Substitutions in a minibinder against a DUF1659 domain-containing protein

The target is a DUF1659 domain-containing protein, or possibly one domain of it. Its site combines a helical face, where nonpolar side chains lie among charged and polar ones, with neighboring strands and loops.

Target sequence: MNFELAEQSIQYTFGNKRYTNGLKSRMIKNVKKGAAADDLKKVGQAIAGLQEDSLDDVILVQKQRVIEAAE

Starting binder, 81 residues: SRKYSKRTRRRVDKVLKAQLIRDVLGVEDDKAEPEEDDDEETKRAIRASLAEYRRLREAYGARGMKGAVSILAAPLRAASQ

Here is the predicted structure of the unmutated complex.
């Protein structure tokens, strides 16, 4: 049994008092494979800065396909 | 003065976020360009912001994307004060 990365998405949670419960989440789908965690965080920080929010959380969501390896 | 309207600033920010997501995350986002129903001030602001974004992206490359966006965000915030 083996796993193969099929898809990945990233969820950013932004903080600002204007949001319900002070938080707002955005899911970005189809994130390119091989994106470094540091780059994902930097993008989230840049987005938060543009919208005058704080960056509260970054969650990488991956779908992994179970495959029968040729082993 | 050079103060952008709240609507214009929101449109510019949306376009810049879409461009950043496209370039760094490899994700297609359909809101990276001026729309026909945007007013002329908004269209000019979007075009100028994209031109500056492309210039910064070329100067900083993928390695410096956080720095490039931080530089880009600072003028927009100052202009909207």
């Amino acid at each position: 049994m083996n796993f193969e990365l099929a898809e990945q998405s990233i969820q950013y949670t932004f903080g600002n008092k204007r949001y319900t419960n002070g938080l707002k989440s955005r899911m970005i789908k189809n994130v390119k494979k091989g994106a470094a965690a540091d780059d994902l965080k930097k993008v989230g920080q840049a987005i938060a800065g543009l919208q005058e929010d704080s960056l509260d959380d970054v969650i990488l969501v991956q779908k992994q396909r179970v495959i029968e390896a040729a082993e | 003065s050079r103060k952008y309207s709240k609507r214009t600033r929101r449109r510019v920010d949306k376009v810049l976020k879409a461009q950043l997501i496209r370039d760094v995350l490899g994700v297609e986002d359909d809101k990276a360009e001026p729309e026909e129903d945007d007013d002329e001030e908004t269209k000019r602001a979007i075009r100028a912001s994209l031109a500056e974004y492309r210039r910064l992206r070329e100067a900083y490359g993928a390695r410096g994307m956080k720095g490039a966006v931080s530089i880009l965000a600072a003028p927009l915030r100052a202009a909207s004060q």

The complexes described here are computer models, and the binding outcomes are predictions drawn from them, not measurements.

1. Q: Is any binding penalty predicted from R77H, in helix 3 of the binder? A: None, and no bonus either. Arginine rests against target Glu52. Histidine keeps that contact and hydrogen-bonds to Glu52 and the backbone of target Leu50, but these bonds bring no evident advantage, so Arg77 stays.

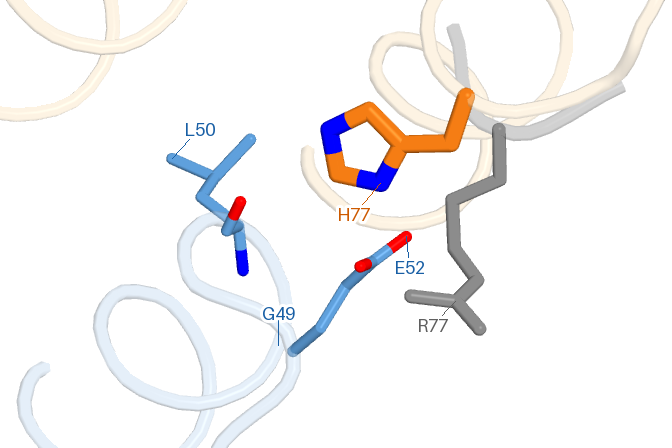
R77H, with the old side chain in gray, the new one in orange, and target Gly49, Leu50 and Glu52 in blue. Here and below, any dashes link polar atoms that lie close in one sampled model; the description keeps to bonds found in a majority of the models.

2. Q: Does K66A, in helix 3, impair predicted binding? A: No, it improves it. Lysine lies against target Lys42, while alanine touches both Lys42 and Val43, and binder Arg63 gains a salt bridge to target Asp39. Removing a long, positive side chain beside another probably eases repulsion and crowding. K66A is carried forward.

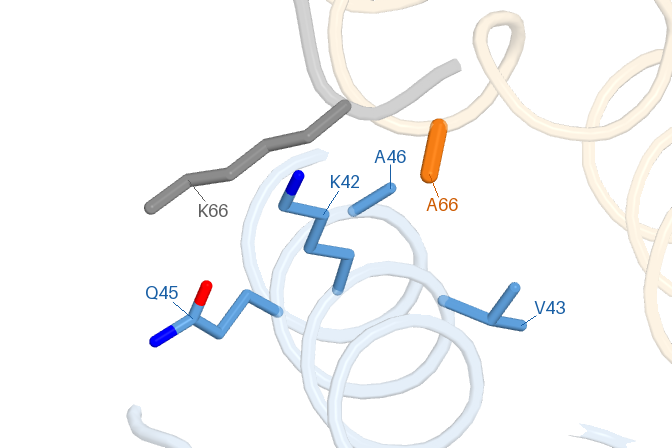
K66A beside target Lys42, Val43, Gln45 and Ala46.

3. Q: In what direction, if any, would K17I, in helix 1, move binding? A: It is predicted to stay put. Lysine contacts target Ile47 and Leu50 and hydrogen-bonds to Gln51. Isoleucine touches all three without that bond, so nonpolar contact may offset the loss. Lys17 stays.

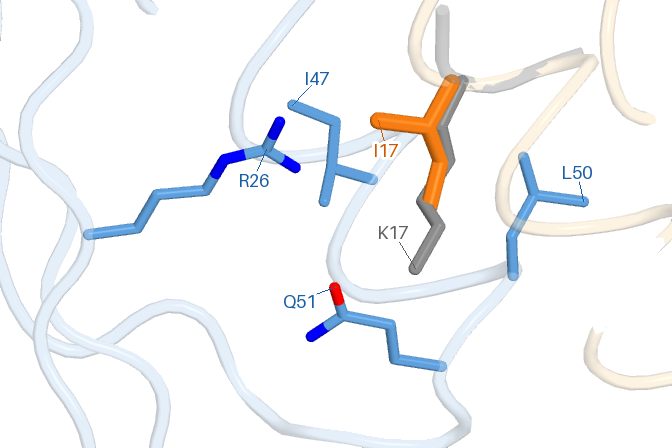
K17I with target Arg26, Ile47, Leu50 and Gln51.

4. Q: Any binding penalty from R63Y, in helix 3? A: Yes, a large one is predicted. Arginine forms a salt bridge with target Asp39, which uncharged tyrosine cannot reproduce. That loss is a plausible cause, though the variant cannot be placed reliably on the target and its contacts are unknown.

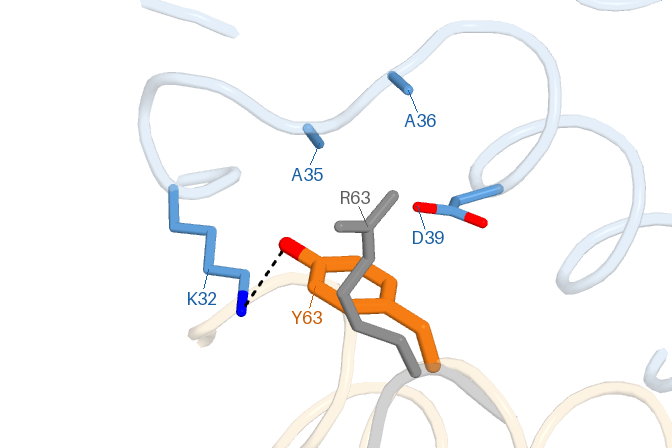
R63Y near target Lys32, Ala35, Ala36 and Asp39.

5. Q: Does I21V, in helix 1, impair binding? A: No; predicted binding is left intact. Isoleucine spans target Ile28 and Ile47, whereas the shorter valine reaches only Ile28. Binder Leu16 gains contact with target Leu50, perhaps compensating. The best design so far keeps Ile21.

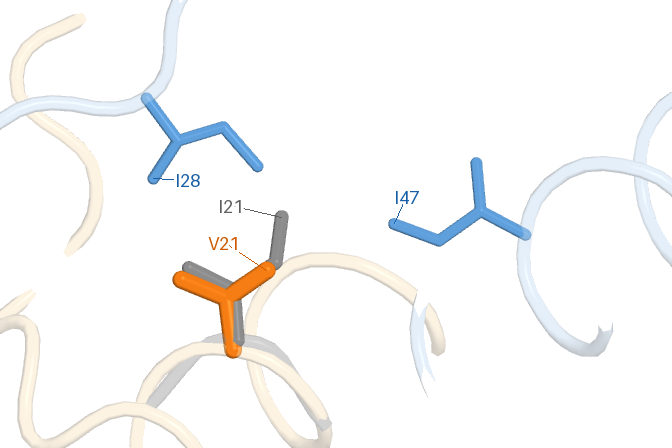
I21V with target Ile28 and Ile47.

6. Q: Which way, if any, would L25F, in helix 1, move predicted binding? A: Downward. Leucine nestles among target Ile28, Val31 and Val43, with a backbone-to-backbone hydrogen bond to Lys32. Phenylalanine keeps the bond, loses Ile28 and adds target Ile10, Tyr12, Ala35 and Leu40. Despite its wider reach, the rigid ring probably fits this pocket less well.

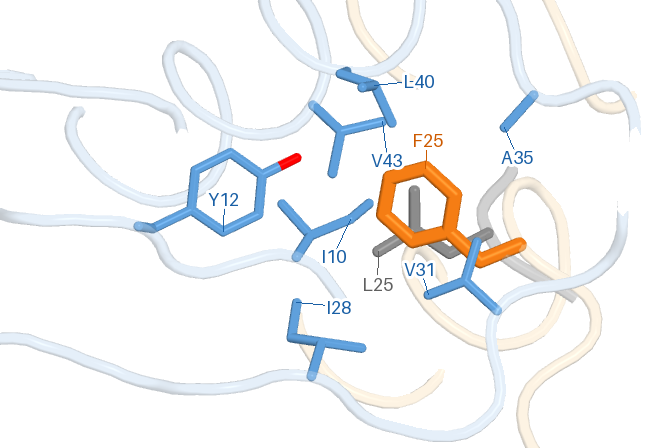
L25F among target Ile10, Tyr12, Ile28, Val31, Leu40 and Val43.

7. Q: Any binding penalty from D13V, in helix 1? A: None; the prediction is a bonus. Both side chains touch target Leu50, and binder Leu16 now joins in. Valine likely makes a better neighbor for a leucine because it has no charge to pull away from water. D13V joins K66A in the best design so far.

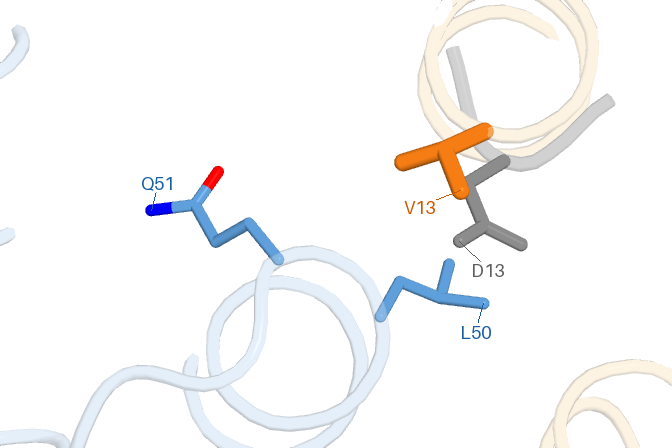
D13V beside target Leu50 and Gln51.

8. Q: Does V24W, in helix 1, impair binding? A: Yes, modeled binding is impaired. Valine meets target Asp39 and Val43, but tryptophan meets only Val43. Binder Leu20 and Ala66 both lose that same valine, and binder Arg63 loses its salt bridge, suggesting that the bulky ring props the surfaces apart.

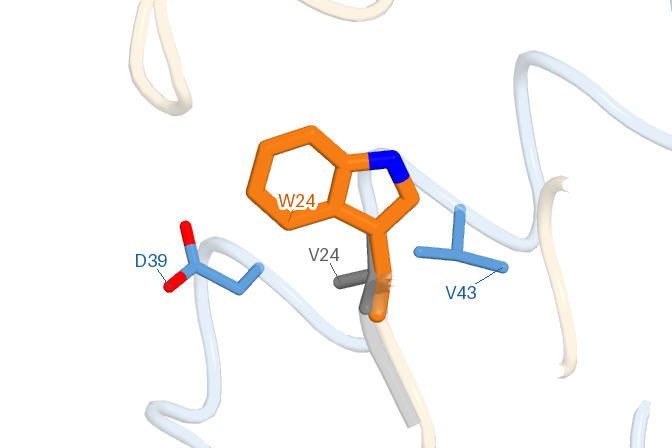
V24W with target Asp39 and Val43.

9. Q: In what direction, if any, would A66K move predicted binding? A: Downward. Alanine sits against target Lys42 and Val43, while the restored lysine contacts Gln45 instead, and binder Leu20 loses target Val43. This agrees with trial 2: a small, uncharged residue seems to let helix 3 seat better.

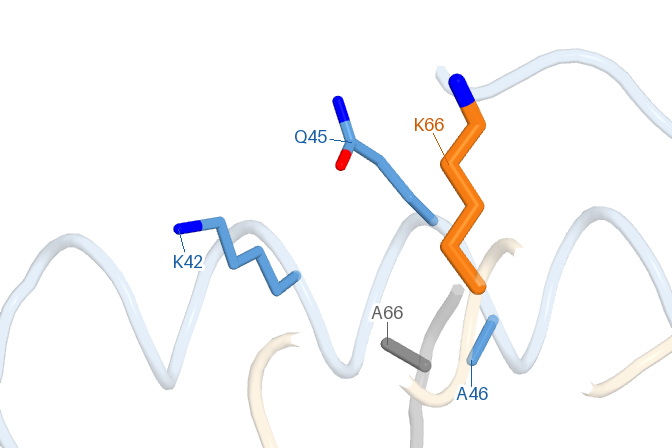
A66K near target Lys42, Gln45 and Ala46, with the old binder overlaid on the new pose.

10. Q: Any binding penalty from L20R, in helix 1? A: Yes, a severe one is computed. Leucine leans on target Val43, and arginine would bring a long, charged side chain to this nonpolar spot. Burying it is probably costly, but the model gives no trustworthy arrangement of the variant to confirm this.

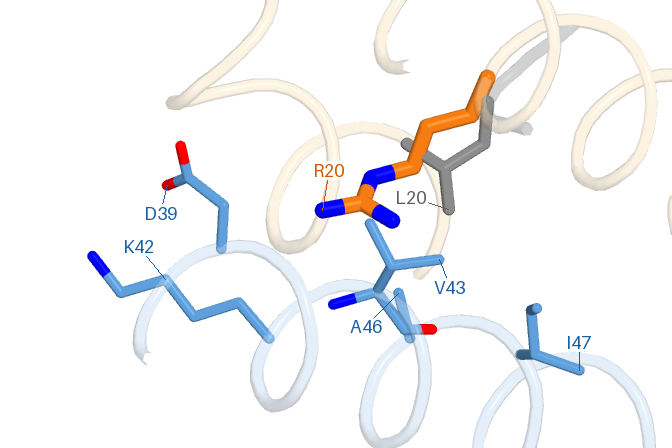
L20R overlaid on the earlier design's pose, with target Asp39, Lys42, Val43, Ala46 and Ile47.

11. Q: Does G26D, in the loop after helix 1, impair predicted binding? A: Yes, it does. Glycine grazes target Asn30 and Lys32, and aspartate grazes only Asn30. Such faint contacts explain little. The loop may need a backbone shape that glycine adopts more easily.

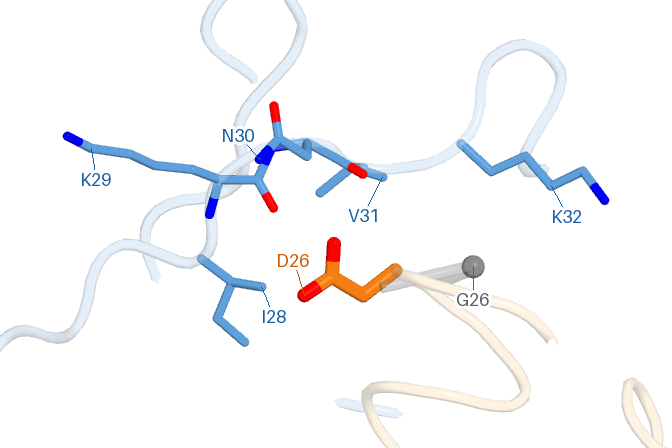
G26D alongside target Ile28 through Lys32.

12. Q: Which way, if any, would L20M move binding? A: Downward, by prediction. Methionine trades leucine's contact with target Val43 for Ala46, Ile47 and Leu50, while binder Ala66 also loses Val43. Being nonpolar is apparently not enough here, and contacts farther along the target helix do not seem to replace those lost.

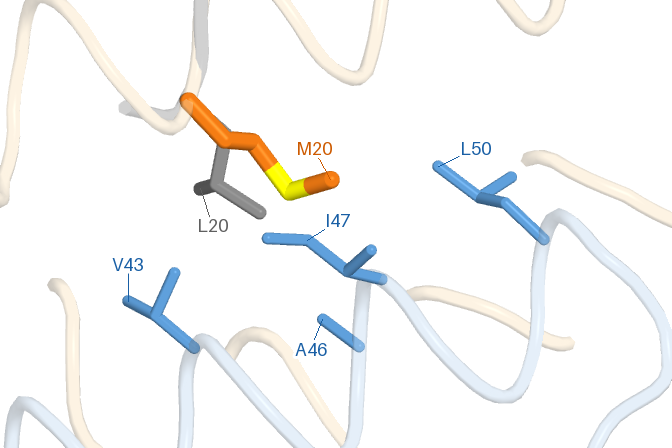
L20M with target Val43, Ala46, Ile47 and Leu50.

13. Q: Any binding penalty from V13L? A: None is predicted, and no bonus either. Leucine covers target Leu50 as valine does. Binder Leu16 and Lys17 lose contact with Leu50, but Lys17 also escapes the like charge of target Arg26, so the effects may cancel. Val13 stays.

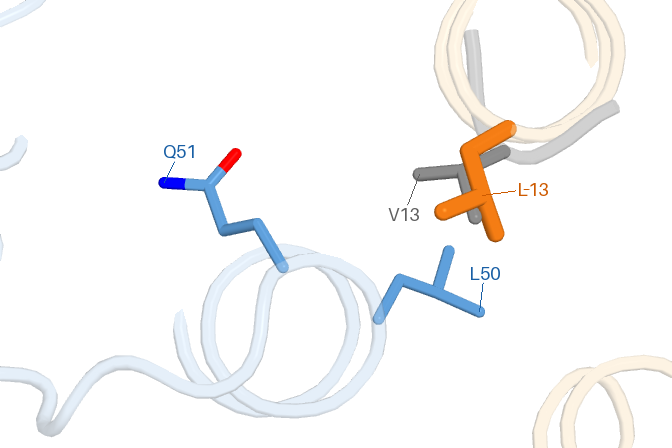
V13L beside target Leu50 and Gln51.

14. Q: Does L25P impair binding? A: Yes, predicted binding is greatly impaired. Proline touches target Lys32 but gives up leucine's backbone hydrogen bond to it, along with the contacts to target Ile28, Val31 and Val43. Binder Leu20 shifts from Val43 to target Ala46, and binder Ala66 loses Val43 too. Proline lacks an amide hydrogen and constrains the backbone, so it probably distorts this helix end while vacating the pocket.

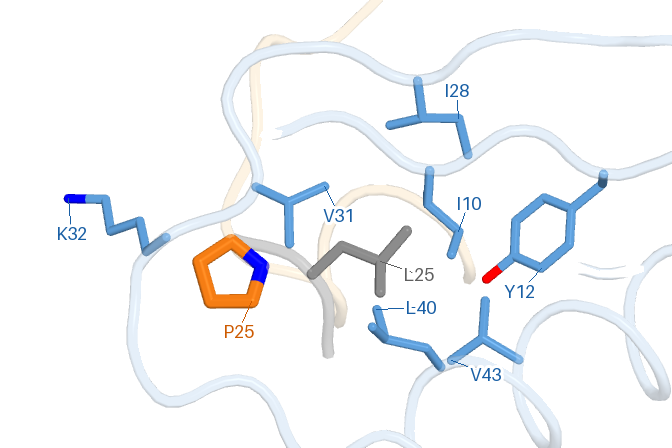
L25P with target Ile28, Val31, Lys32, Leu40 and Val43.

15. Q: In what direction, if any, would L20F move predicted binding? A: Sharply downward. Phenylalanine retains leucine's contact with target Val43 and adds Ala46 and Ile47, and binder Asp30 gains a salt bridge to target Arg26. However, binder Leu16, Val24 and Ala66 lose target Leu50, Asp39 and Val43, respectively. The ring appears to make room for itself at its neighbors' expense.

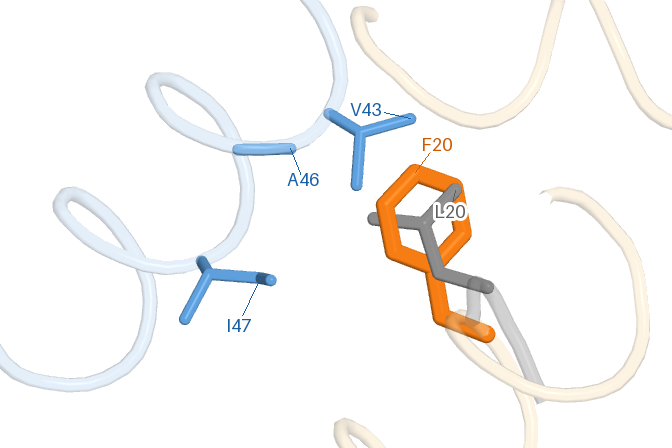
L20F with target Val43, Ala46 and Ile47.

16. Q: Any binding penalty from L25Y? A: Yes, a penalty is expected. Tyrosine preserves leucine's contacts and backbone bond, adds target Ile10, Ala35 and Leu40, and hydrogen-bonds to target Tyr12. The contacts alone do not explain the decline. As with phenylalanine, an aromatic ring may strain the pocket.

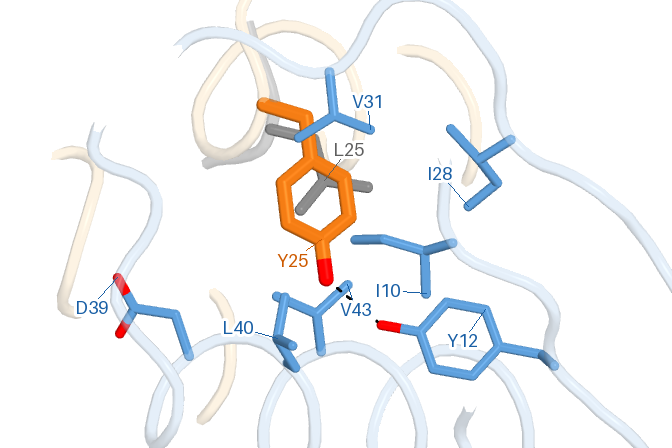
L25Y among target Ile10, Tyr12, Ile28, Val31, Leu40 and Val43.

17. Q: Does D30M, in the loop after helix 1, impair binding? A: No, it improves predicted binding. Aspartate has no lasting target contact, whereas methionine brushes target Arg26 and Ile28. Binder Leu25 gains target Leu40, while binder Leu16 loses target Leu50. Methionine may help the loop settle beside the target strand, though such light contact leaves the cause uncertain. D30M is carried forward.

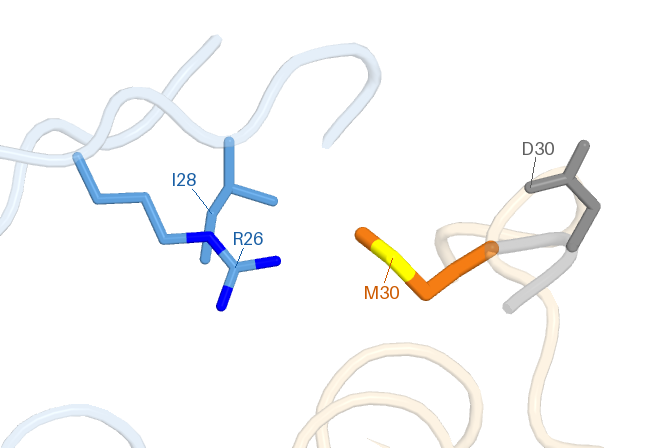
D30M near target Arg26 and Ile28, with the old binder overlaid on the new pose.

18. Q: Which way, if any, would G26Y move modeled binding? A: Downward. Where glycine skims target Asn30 and Lys32, tyrosine presses against Lys32, and binder Asp29 gains a hydrogen bond to Asn30. Yet binder Leu25 loses target Val31, and binder Arg77 loses a salt bridge with target Glu52. Replacing glycine again seems to disturb how the loop sits.

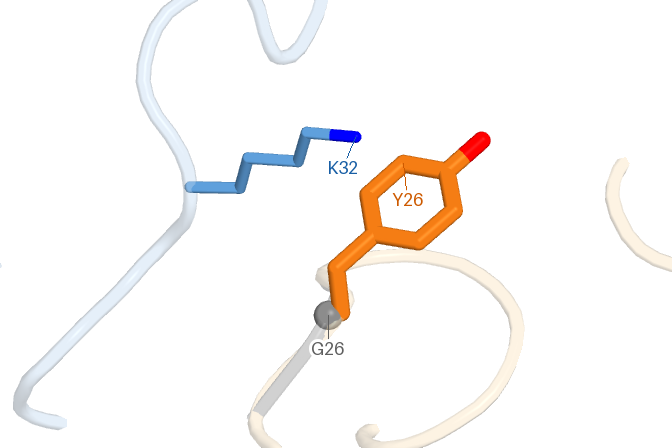
G26Y beside target Lys32.

19. Q: Any binding penalty from R9M, in helix 1? A: None is predicted, nor any bonus. Arginine forms a salt bridge with target Glu52, and methionine makes no persistent contact. The bridge may be dispensable because binder Arg77 also pairs with that glutamate. Arg9 stays.

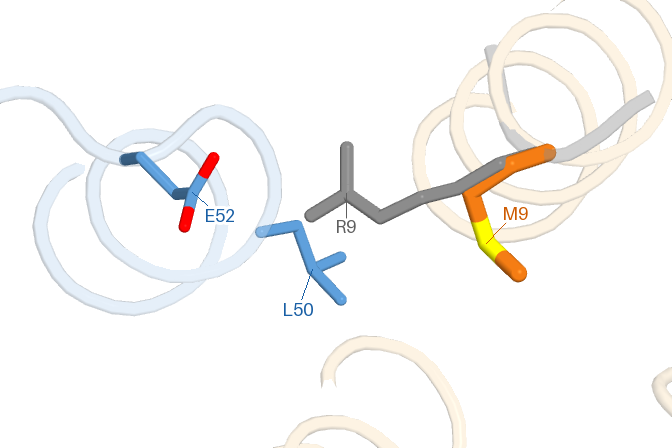
R9M with target Leu50 and Glu52.

The best design overall is D13V + D30M + K66A. It is predicted to bind far better than the starting binder, and its interface is modeled with confidence.

Final sequence: SRKYSKRTRRRVVKVLKAQLIRDVLGVEDMKAEPEEDDDEETKRAIRASLAEYRRLREAYGARGMAGAVSILAAPLRAASQ

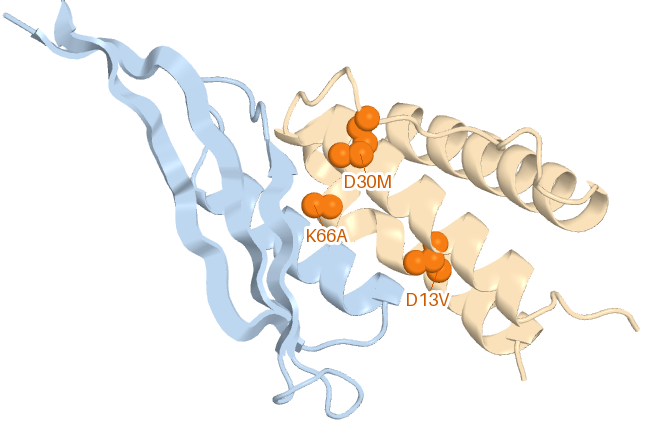
The whole final complex, with the target in pale blue, the binder in pale orange and the side chains from D13V + D30M + K66A as orange spheres.

The predictions favor a binder that covers the target's nonpolar surface with modestly sized aliphatic side chains. Binder Leu20, Val24 and Leu25 carry the center of the interface around target Val43, and Leu25 adds a backbone hydrogen bond to target Lys32. Binder position 66 does better with a small alanine beside target Lys42, and position 13 with valine or leucine against target Leu50. In the binder's loop, glycine is favored at 26 and methionine over aspartate at 30.

Among charged contacts, the predictions favor keeping binder Arg63 opposite target Asp39, while binder positions 9, 17 and 77 each tolerate the alternative tried, as does nonpolar position 21. They argue against aromatic rings at binder positions 20, 24 and 25, arginine or methionine at 20, proline at 25, aspartate at 13 and lysine at 66. On this target, a side chain that preserves its neighbors' fit tends to fare better than one that simply touches more residues.